Designing a nanobody against a bacterial cupin domain protein

The target is a cupin domain protein from bacteria: MSAAYLHIADLCREAQPPENGILSRTIYQDDRIKAVLFGFAAGQELSEHTASTPATLQFLSGEATLLLGEDEKPAGPGTFVQMGAGLKHAIHAKTPTVMLLLLHKDKA

The starting nanobody, numbered sequentially rather than by an antibody scheme: QLQLVESGGGLVQAGGSMRLSCAASGSISDYFMGWHRQAPGKQRELVAAIEGNSLIYDDSVKGRFTISRDNTKNTVYLQMNSLKVEDTAVYYCARSKSFFEKPDYWGQGTQVTVSS

Co-folded model of the target and the binder:
């Protein structure tokens, strides 16, 4: 029978920031959530935008700058962000950076 | 309304190369442009994307696929090298405002079949 869970001991070992660009890897997906692991090369960014659904960011390694609404925040290992729908946001990696993104598919 | 038209698909042997094109009927320069693929029985998945100077690749195509864009022709390209049977899918061009949004426009798709 299939396992009832997905276990990944260390997400940082599942993503290696590339020398250039951004690598993405979907590590889990079901009807309610999509989990994507990002590896950013230094200087890479996901540019400013709003999203129609909530999203969760969990930074795992490296250093980045976040735009959250009008606020600029540093991000590093351990930084957690829960964003509501409609919030302006951008992510700029200062060093090679690993980030987990959770996209929420279901609205109550 | 924006139209996206993919071309360049077909049959290729494993290890071969193929270049897909996506012609847009309007400007794509300020948008997140992506190539997605859907294999039989699977969900559509992002393969590569471009926005500004940022290039995003799914890990499964790292080092084999290259996305590029010609804003003067409103065209996005996907160069696919070292093709594997697992790359067999319908490939779709899509436009989004960001990675966080689902695409607001899709092409009709082009079939890529990789034979062993």
């Amino acid at each position: 029978m299939s396992a009832a869970y997905l276990h990944i001991a260390d997400l940082c070992r599942e993503a290696q920031p590339p020398e250039n660009g951004i690598l993405s890897r979907t590590i889990y997906q079901d009807d309610r959530i999509k989990a994507v692991l990002f590896g950013f090369a230094a200087g890479q960014e996901l540019s400013e935008h709003t999203a129609s659904t909530p999203a969760t960011l969990q930074f795992l390694s490296g250093e980045a700058t976040l735009l959250l609404g009008e606020d600029e925040k540093p991000a590093g290992p351990g930084t957690f962000v829960q964003m509501g729908a409609g919030l302006k946001h951008a992510i700029h990696a200062k060093t090679p950076t690993v980030m987990l993104l959770l996209l929420h598919k279901d609205k109550a | 309304q924006l139209q996206l038209v993919e071309s360049g698909g077909g049959l290729v042997q494993a290890g071969g190369s193929m270049r897909l094109s996506c012609a847009a009927s309007g400007s794509i320069s300020d948008y997140f442009m992506g190539w997605h693929r859907q294999a039989p029985g699977k969900q559509r998945e992002l393969v590569a994307a471009i926005e500004g100077n940022s290039l995003i690749y799914d890990d499964s195509v790292k080092g084999r696929f290259t996305i590029s864009r010609d804003n003067t022709k409103n065209t996005v390209y996907l160069q696919m090298n070292s093709l594997k049977v697992e790359d067999t899918a319908v490939y779709y061009c899509a436009r989004s405002k960001s990675f966080f949004e689902k695409p607001d426009y899709w092409g009709q798709g082009t079939q890529v079949t990789v034979s062993s």

All structures and effects on binding described here are computed predictions, not laboratory measurements.

1. The variant containing K to L at position 97, S to N at position 98 and F to W at position 99, all in CDR3, is predicted to bind more loosely than the starting design, our first reference. Binder N98 trades serine's packing against target H49 for hydrogen bonds to H89 and the T50 backbone. W99 keeps target F38 and L101 but leaves V36 for L46, I91 and M99, while L97 only grazes the target. Nearby, binder F100 loses target L57. The larger side chains may disturb the loop's fit despite the added contacts, but no single replacement can be blamed.

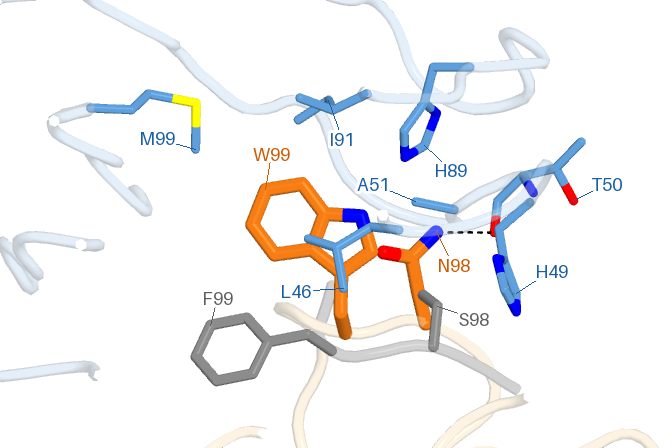
F to W at position 99 and S to N at position 98 near target L46, H49, T50 and H89, with old side chains gray, new ones orange and target residues blue. In every panel, a dashed line is a polar contact in that particular model; a bond that most other predictions lack is treated as absent in the text.

2. Against the target, S to D at position 54 and D to L at position 58 in CDR2, with F to D at position 100 in CDR3, make for a far worse predicted binder. The variant cannot be placed reliably. In the reference, binder F100 sits among largely nonpolar target residues, including A51, A55, L101 and L103, where burying a carboxylate should be costly. That is a plausible cause, although the other replacements may contribute.

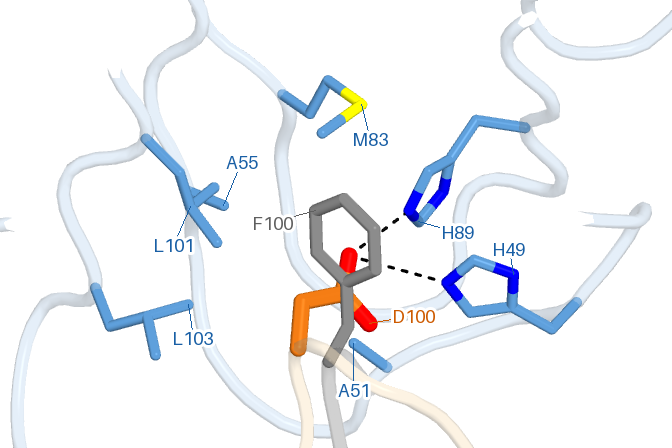
F to D at position 100, with target A51, A55, H89, L101 and L103.

3. If E to H at position 51 and I to Y at position 56 in CDR2 are introduced with F to M at position 99, the predicted verdict for binding is severe impairment. In the reference, binder I56 rests against target I22, F99 lies on V36, F38 and L101, and E51 only brushes S47. The variant yields no dependable arrangement, so we cannot tell which change does the damage.

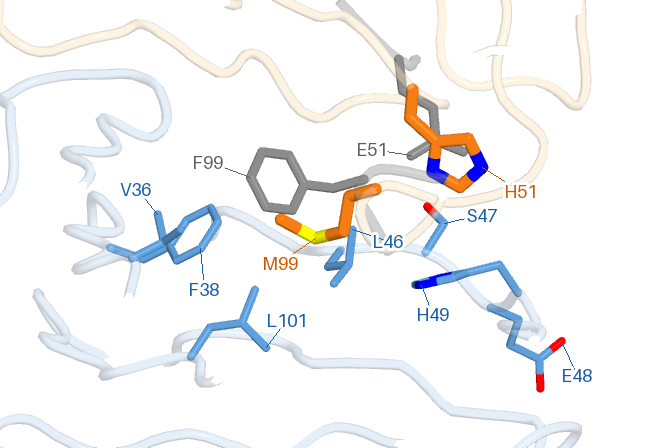
F to M at position 99 and E to H at position 51, with target V36, F38, S47 and L101.

4. The sequence containing I to T at position 56 is predicted to bind more loosely. Threonine still touches target I22, as isoleucine does. Both side chains are beta-branched, but threonine is smaller and carries a hydroxyl, so it probably offers a poorer surface to this nonpolar neighbour.

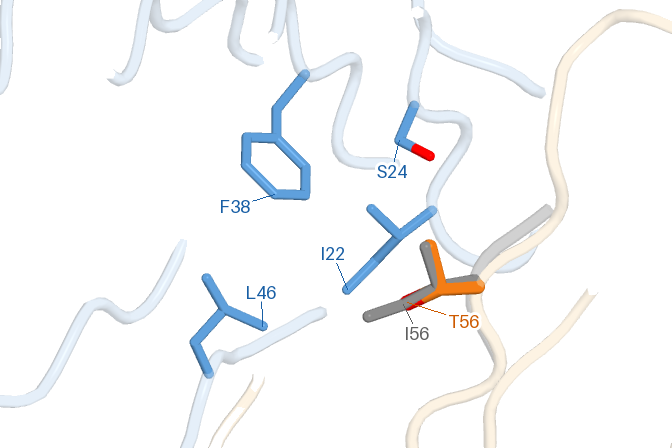
I to T at position 56, with target I22, S24, F38 and L46.

5. S to Q at position 98 makes for a worse binder in the prediction. The reference serine fits against target H49, whereas the glutamine variant has no trustworthy placement. There may be little room for a longer side chain, an inference that also agrees with the asparagine in variant 1.

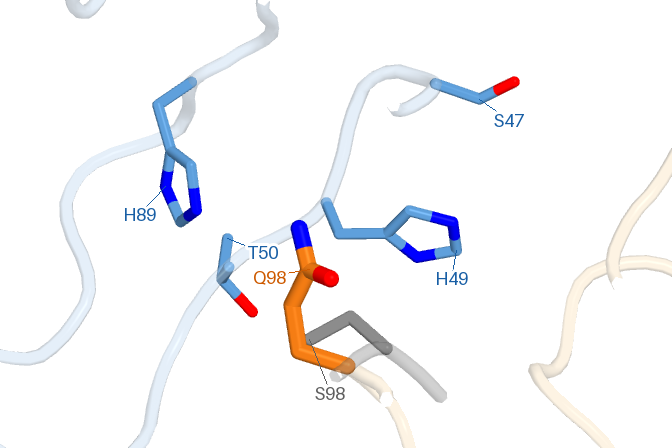
S to Q at position 98, with target S47, H49, T50 and H89.

6. If Y to T at position 57 in CDR2 is introduced, binding is expected to improve. Before and after, the backbone here hydrogen-bonds to the backbone of target I22 and S24, much as neighbouring strands pair in a sheet. These unchanged contacts do not explain the gain, though threonine's preference for an extended strand may support the pairing. This variant becomes the reference.

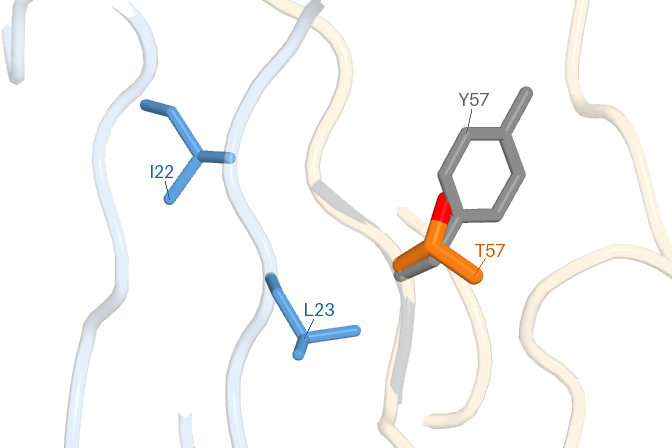
Y to T at position 57, with target I22 and L23.

7. The sequence containing F to Y at position 99 is modelled to bind about as tightly as the reference. Tyrosine keeps the ring against target F38 and L101 but loses V36, and binder E101 gives up part of its contact with target S52. The retained aromatic packing seems sufficient, with no evident benefit from the hydroxyl. The reference keeps F99.

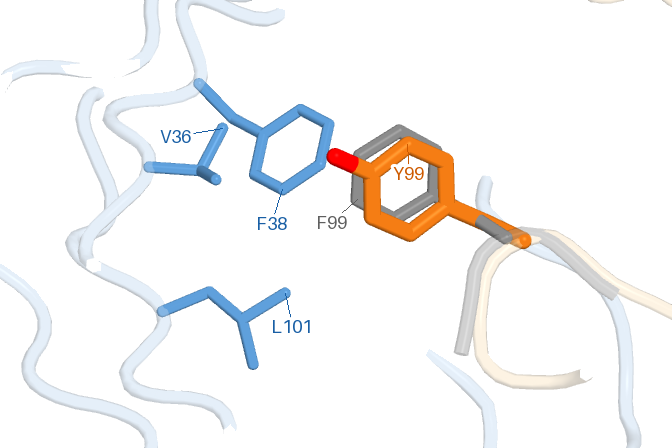
F to Y at position 99, with target V36, F38 and L101.

8. Together, S to I at position 29 in CDR1, T to Y at position 57 and K to S at position 102 in CDR3 make for a worse predicted binder. Positions 29 and 102 have no lasting contact with the target in either form, and position 57 keeps its backbone pairing with target I22 and S24. Undoing the replacement from variant 6 is the simplest explanation, though the other two are not tested separately.

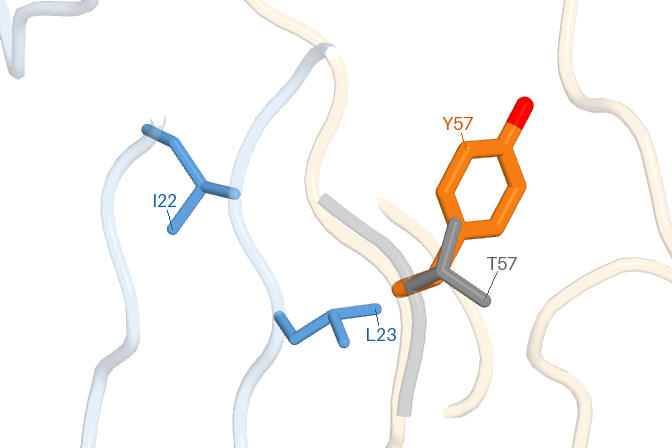
T to Y at position 57, with target I22 and L23.

9. If E to R at position 101 in CDR3 is introduced, the computed verdict is a large loss of binding. The reference glutamate lies against target loop residues A51 and S52 and hydrogen-bonds to the backbone and side chain of S52. Arginine is longer, oppositely charged and a donor rather than an acceptor, so it probably suits this loop poorly. No reliable complex emerges to confirm that reading.

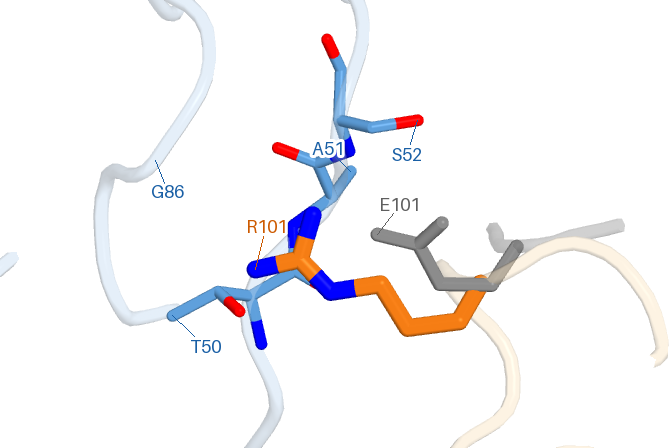
E to R at position 101, overlaid on the reference pose, with target T50, A51 and S52.

10. The sequence containing F to N at position 99 is predicted to hold the target more loosely. Asparagine leaves target V36, F38 and L101, instead touching L46 and hydrogen-bonding to H49. Binder S98 also gains a hydrogen bond to the target T50 backbone. These polar contacts apparently do not repay the removal of an aromatic ring from a hydrophobic patch.

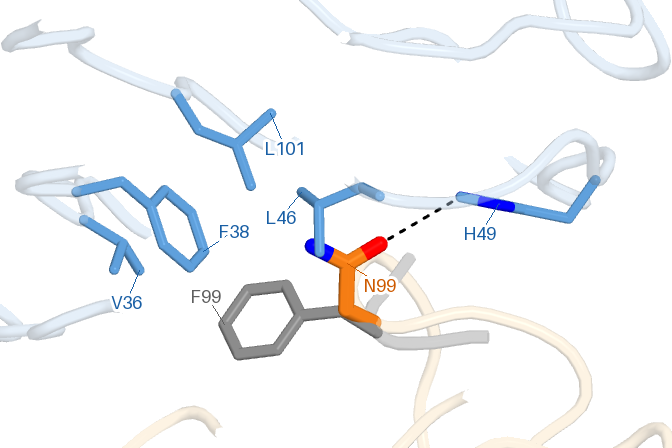
F to N at position 99, with target V36, F38, L46, H49 and L101.

11. Against the target, E to D at position 51 makes for a better predicted binder. In the current reference, glutamate hydrogen-bonds to target H49. Aspartate bonds instead to the backbone and side chain of target S47, and binder S54 gains a hydrogen bond to target Q44. The charge is the same, so the benefit probably comes from geometry, with the shorter side chain placing its carboxylate beside S47. The reference now carries D51 and T57.

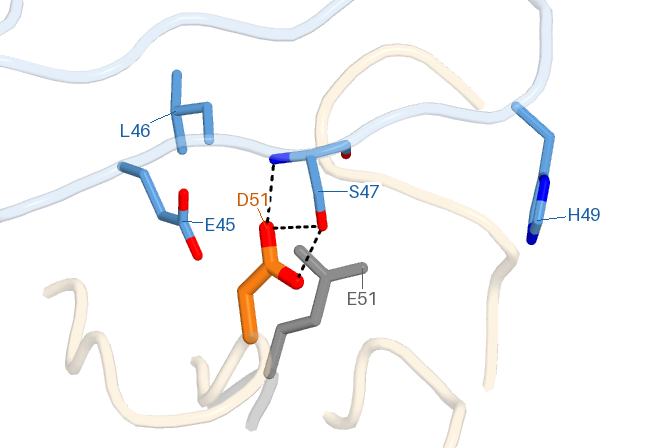
E to D at position 51, with target E45, L46, S47 and H49.

12. If E to N at position 101 is introduced, the prediction for binding is essentially no change. Asparagine gives up the contacts with target A51 and S52 and hydrogen-bonds to the T50 backbone, while binder framework residue Q43 gains a bond to target Q29. The new interactions may offset those lost. The reference keeps E101.

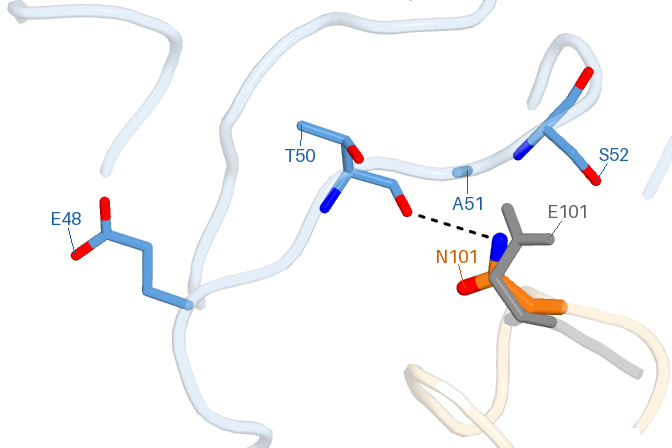
E to N at position 101, with target T50, A51 and S52.

13. The sequence containing L to W at position 55 in CDR2 binds with about the same predicted tightness. The backbone bond to target I22 persists, the indole settles against target loop residues N20 and G21, and the W55 backbone bonds to target Q44. Binder I56 also reaches target F38. However, binder S54 loses its bond to Q44 and F100 loses target A55, so gains and losses may cancel. The reference keeps L55.

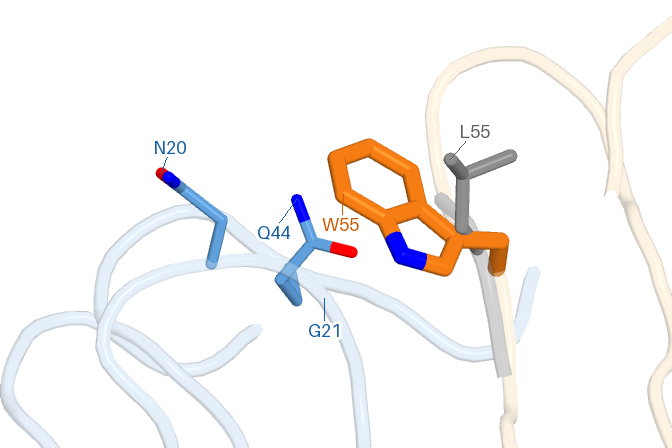
L to W at position 55, with target N20, G21 and Q44.

14. D to Y at position 51, T to F at position 57 and F to V at position 99 make for a much worse binder in the model. Binder Y51 lies against target S47 and H49 and bonds to the E48 backbone, but the hydrogen bonds to S47 are gone. F57 preserves the backbone pairing. The small V99 touches target F38 and L46 but not V36 or L101, and binder F100 loses target L103. Both polar anchoring and hydrophobic packing seem to suffer, and their shares cannot be separated.

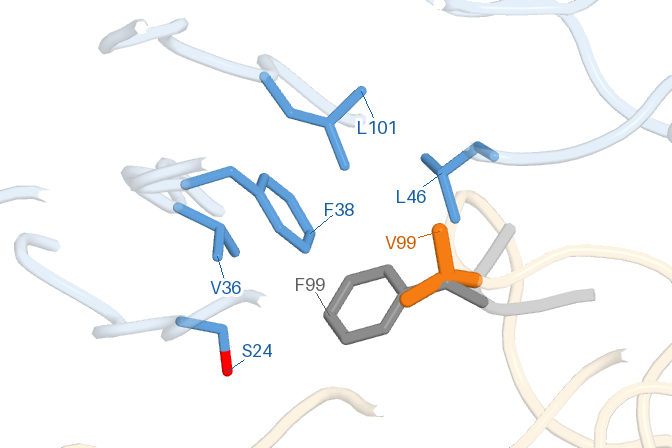
F to V at position 99, with target V36, F38, L46 and L101.

15. If F to Y at position 99 is introduced again, now alongside D51, the expected verdict for binding is little or no change. Tyrosine covers target V36, F38 and L101 just as phenylalanine does, and binder Q43 gains a hydrogen bond to target Q29. As in variant 7, the patch appears to accept either ring. The reference is unchanged.

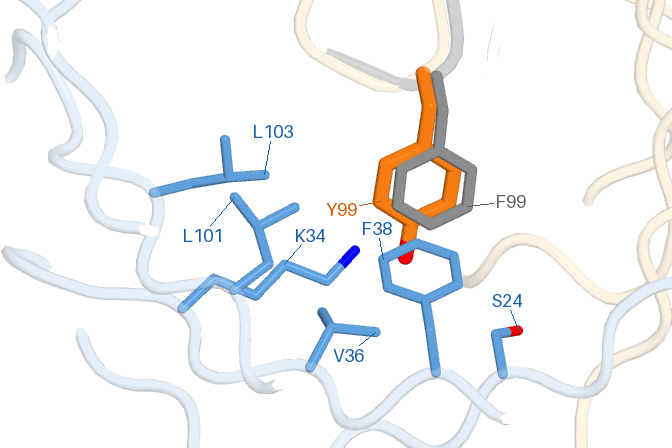
F to Y at position 99, with target K34, V36, F38, L101 and L103.

16. The sequence containing S to Y at position 54 is predicted to bind far more loosely. The reference serine hydrogen-bonds to target Q44 and the E45 backbone. Tyrosine also has a hydroxyl, but holds it at the far end of a bulky ring, where it probably cannot serve the same partners. The variant's position on the target is too uncertain to check this.

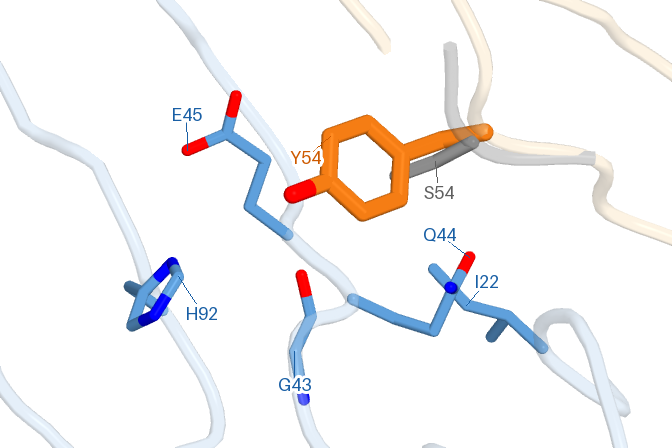
S to Y at position 54, overlaid on the reference pose, with target G43, Q44 and E45.

17. L to W at position 55, K to S at position 97 and F to Y at position 99 make for a better predicted binder. W55 again lies against target N20 and G21, and its backbone bonds to Q44 as binder S54 loses that bond. Y99 contacts target F38 and L101 but not V36. S97 grazes target H49, whereas lysine has no stable contact. Since W55 and Y99 each change little alone, the gain may come from S97 or from the combination, and the contacts do not settle which. All three replacements enter the reference.

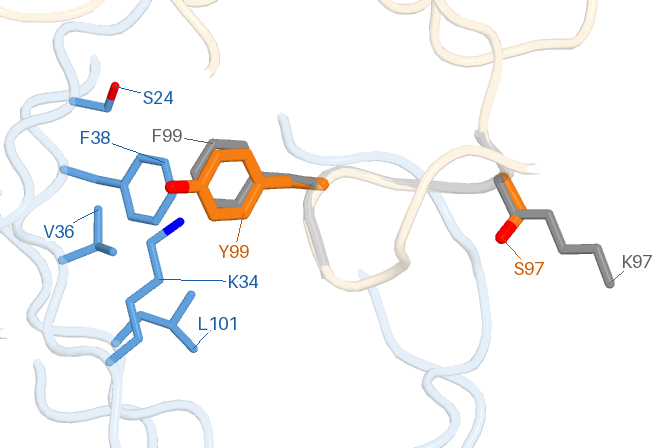
F to Y at position 99 and K to S at position 97, with target V36, F38 and L101.

18. If E to N at position 101 is introduced into this new reference, binding is predicted to be greatly impaired. The contacts with target A51 and S52 disappear, asparagine finds no lasting partner, and the nanobody shifts on the target. Compare variant 12, where the same replacement bonds to target T50 and changes little. The replacements adopted since then seem to make the interface more dependent on E101, so tolerance in one background need not transfer to another.

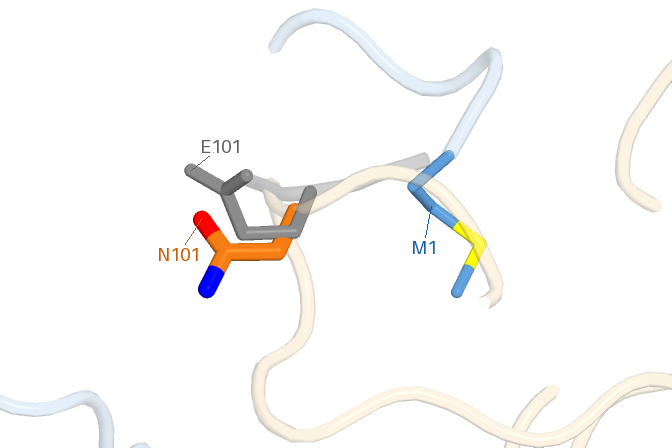
E to N at position 101, with the reference binder overlaid on the variant's pose and target M1 drawn.

19. The sequence containing D to A at position 104 in CDR3 is computed to bind with roughly unchanged tightness. Neither residue makes a persistent contact with the target, which probably explains why removing the charge matters so little. The reference keeps D104.

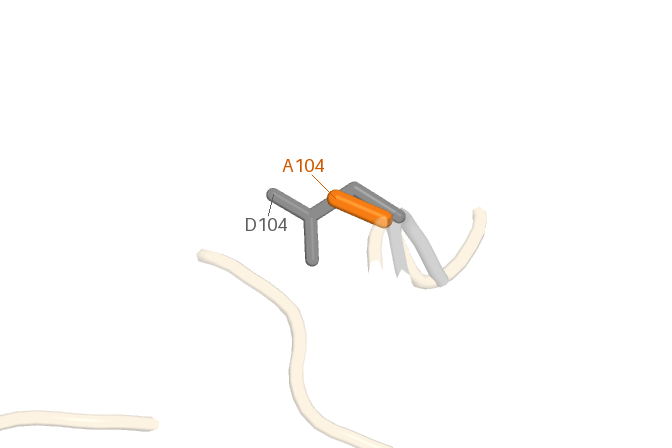
D to A at position 104, with no target residue near enough to draw.

The best design overall is variant 17: QLQLVESGGGLVQAGGSMRLSCAASGSISDYFMGWHRQAPGKQRELVAAIDGNSWITDDSVKGRFTISRDNTKNTVYLQMNSLKVEDTAVYYCARSSSYFEKPDYWGQGTQVTVSS

It carries E to D at position 51, L to W at position 55, Y to T at position 57, K to S at position 97 and F to Y at position 99. It is predicted to bind far better than the starting design, and its interface is modelled with confidence.

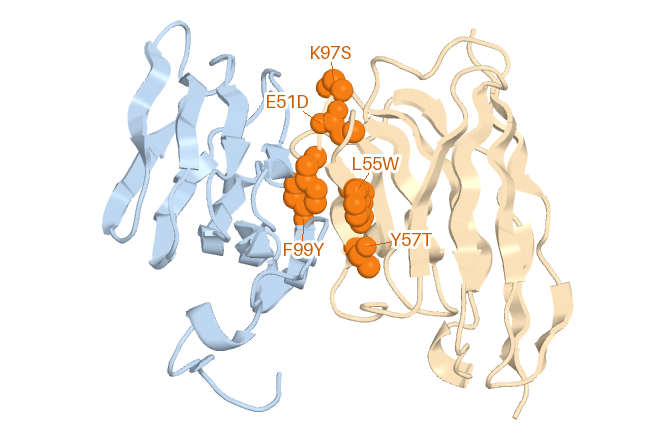
The final complex, with the target pale blue, the binder pale orange and side chains that differ from the start as orange spheres.

What does this target want from a binder? In CDR2, the predictions favor a strand whose backbone, at positions 55 and 57 and onward to framework D59, pairs with target I22 and S24. Threonine is preferred to tyrosine at 57, and nonpolar isoleucine to threonine at 56. Short polar side chains suit the target stretch from Q44 to S47, with aspartate at 51 bonding to S47 and serine at 54 to the E45 backbone. Tryptophan at 55 fits against target N20 and G21, though it brings no clear gain alone.

In CDR3, the predictions favor a small serine at 98 beside target H49, phenylalanine or tyrosine at 99 against F38 and L101, and glutamate at 101 to hydrogen-bond with S52. Phenylalanine at 100 fills the site around target A55, H89, L101 and L103 and appears worth keeping, although it is never replaced alone. The choices to avoid are bulky tyrosine at 54, glutamine at 98, asparagine at 99 and arginine at 101, as well as asparagine at 101 in the final background. Aromatic residues at 51 and a charge at 100 also look unfavorable, but that evidence comes only from combined replacements.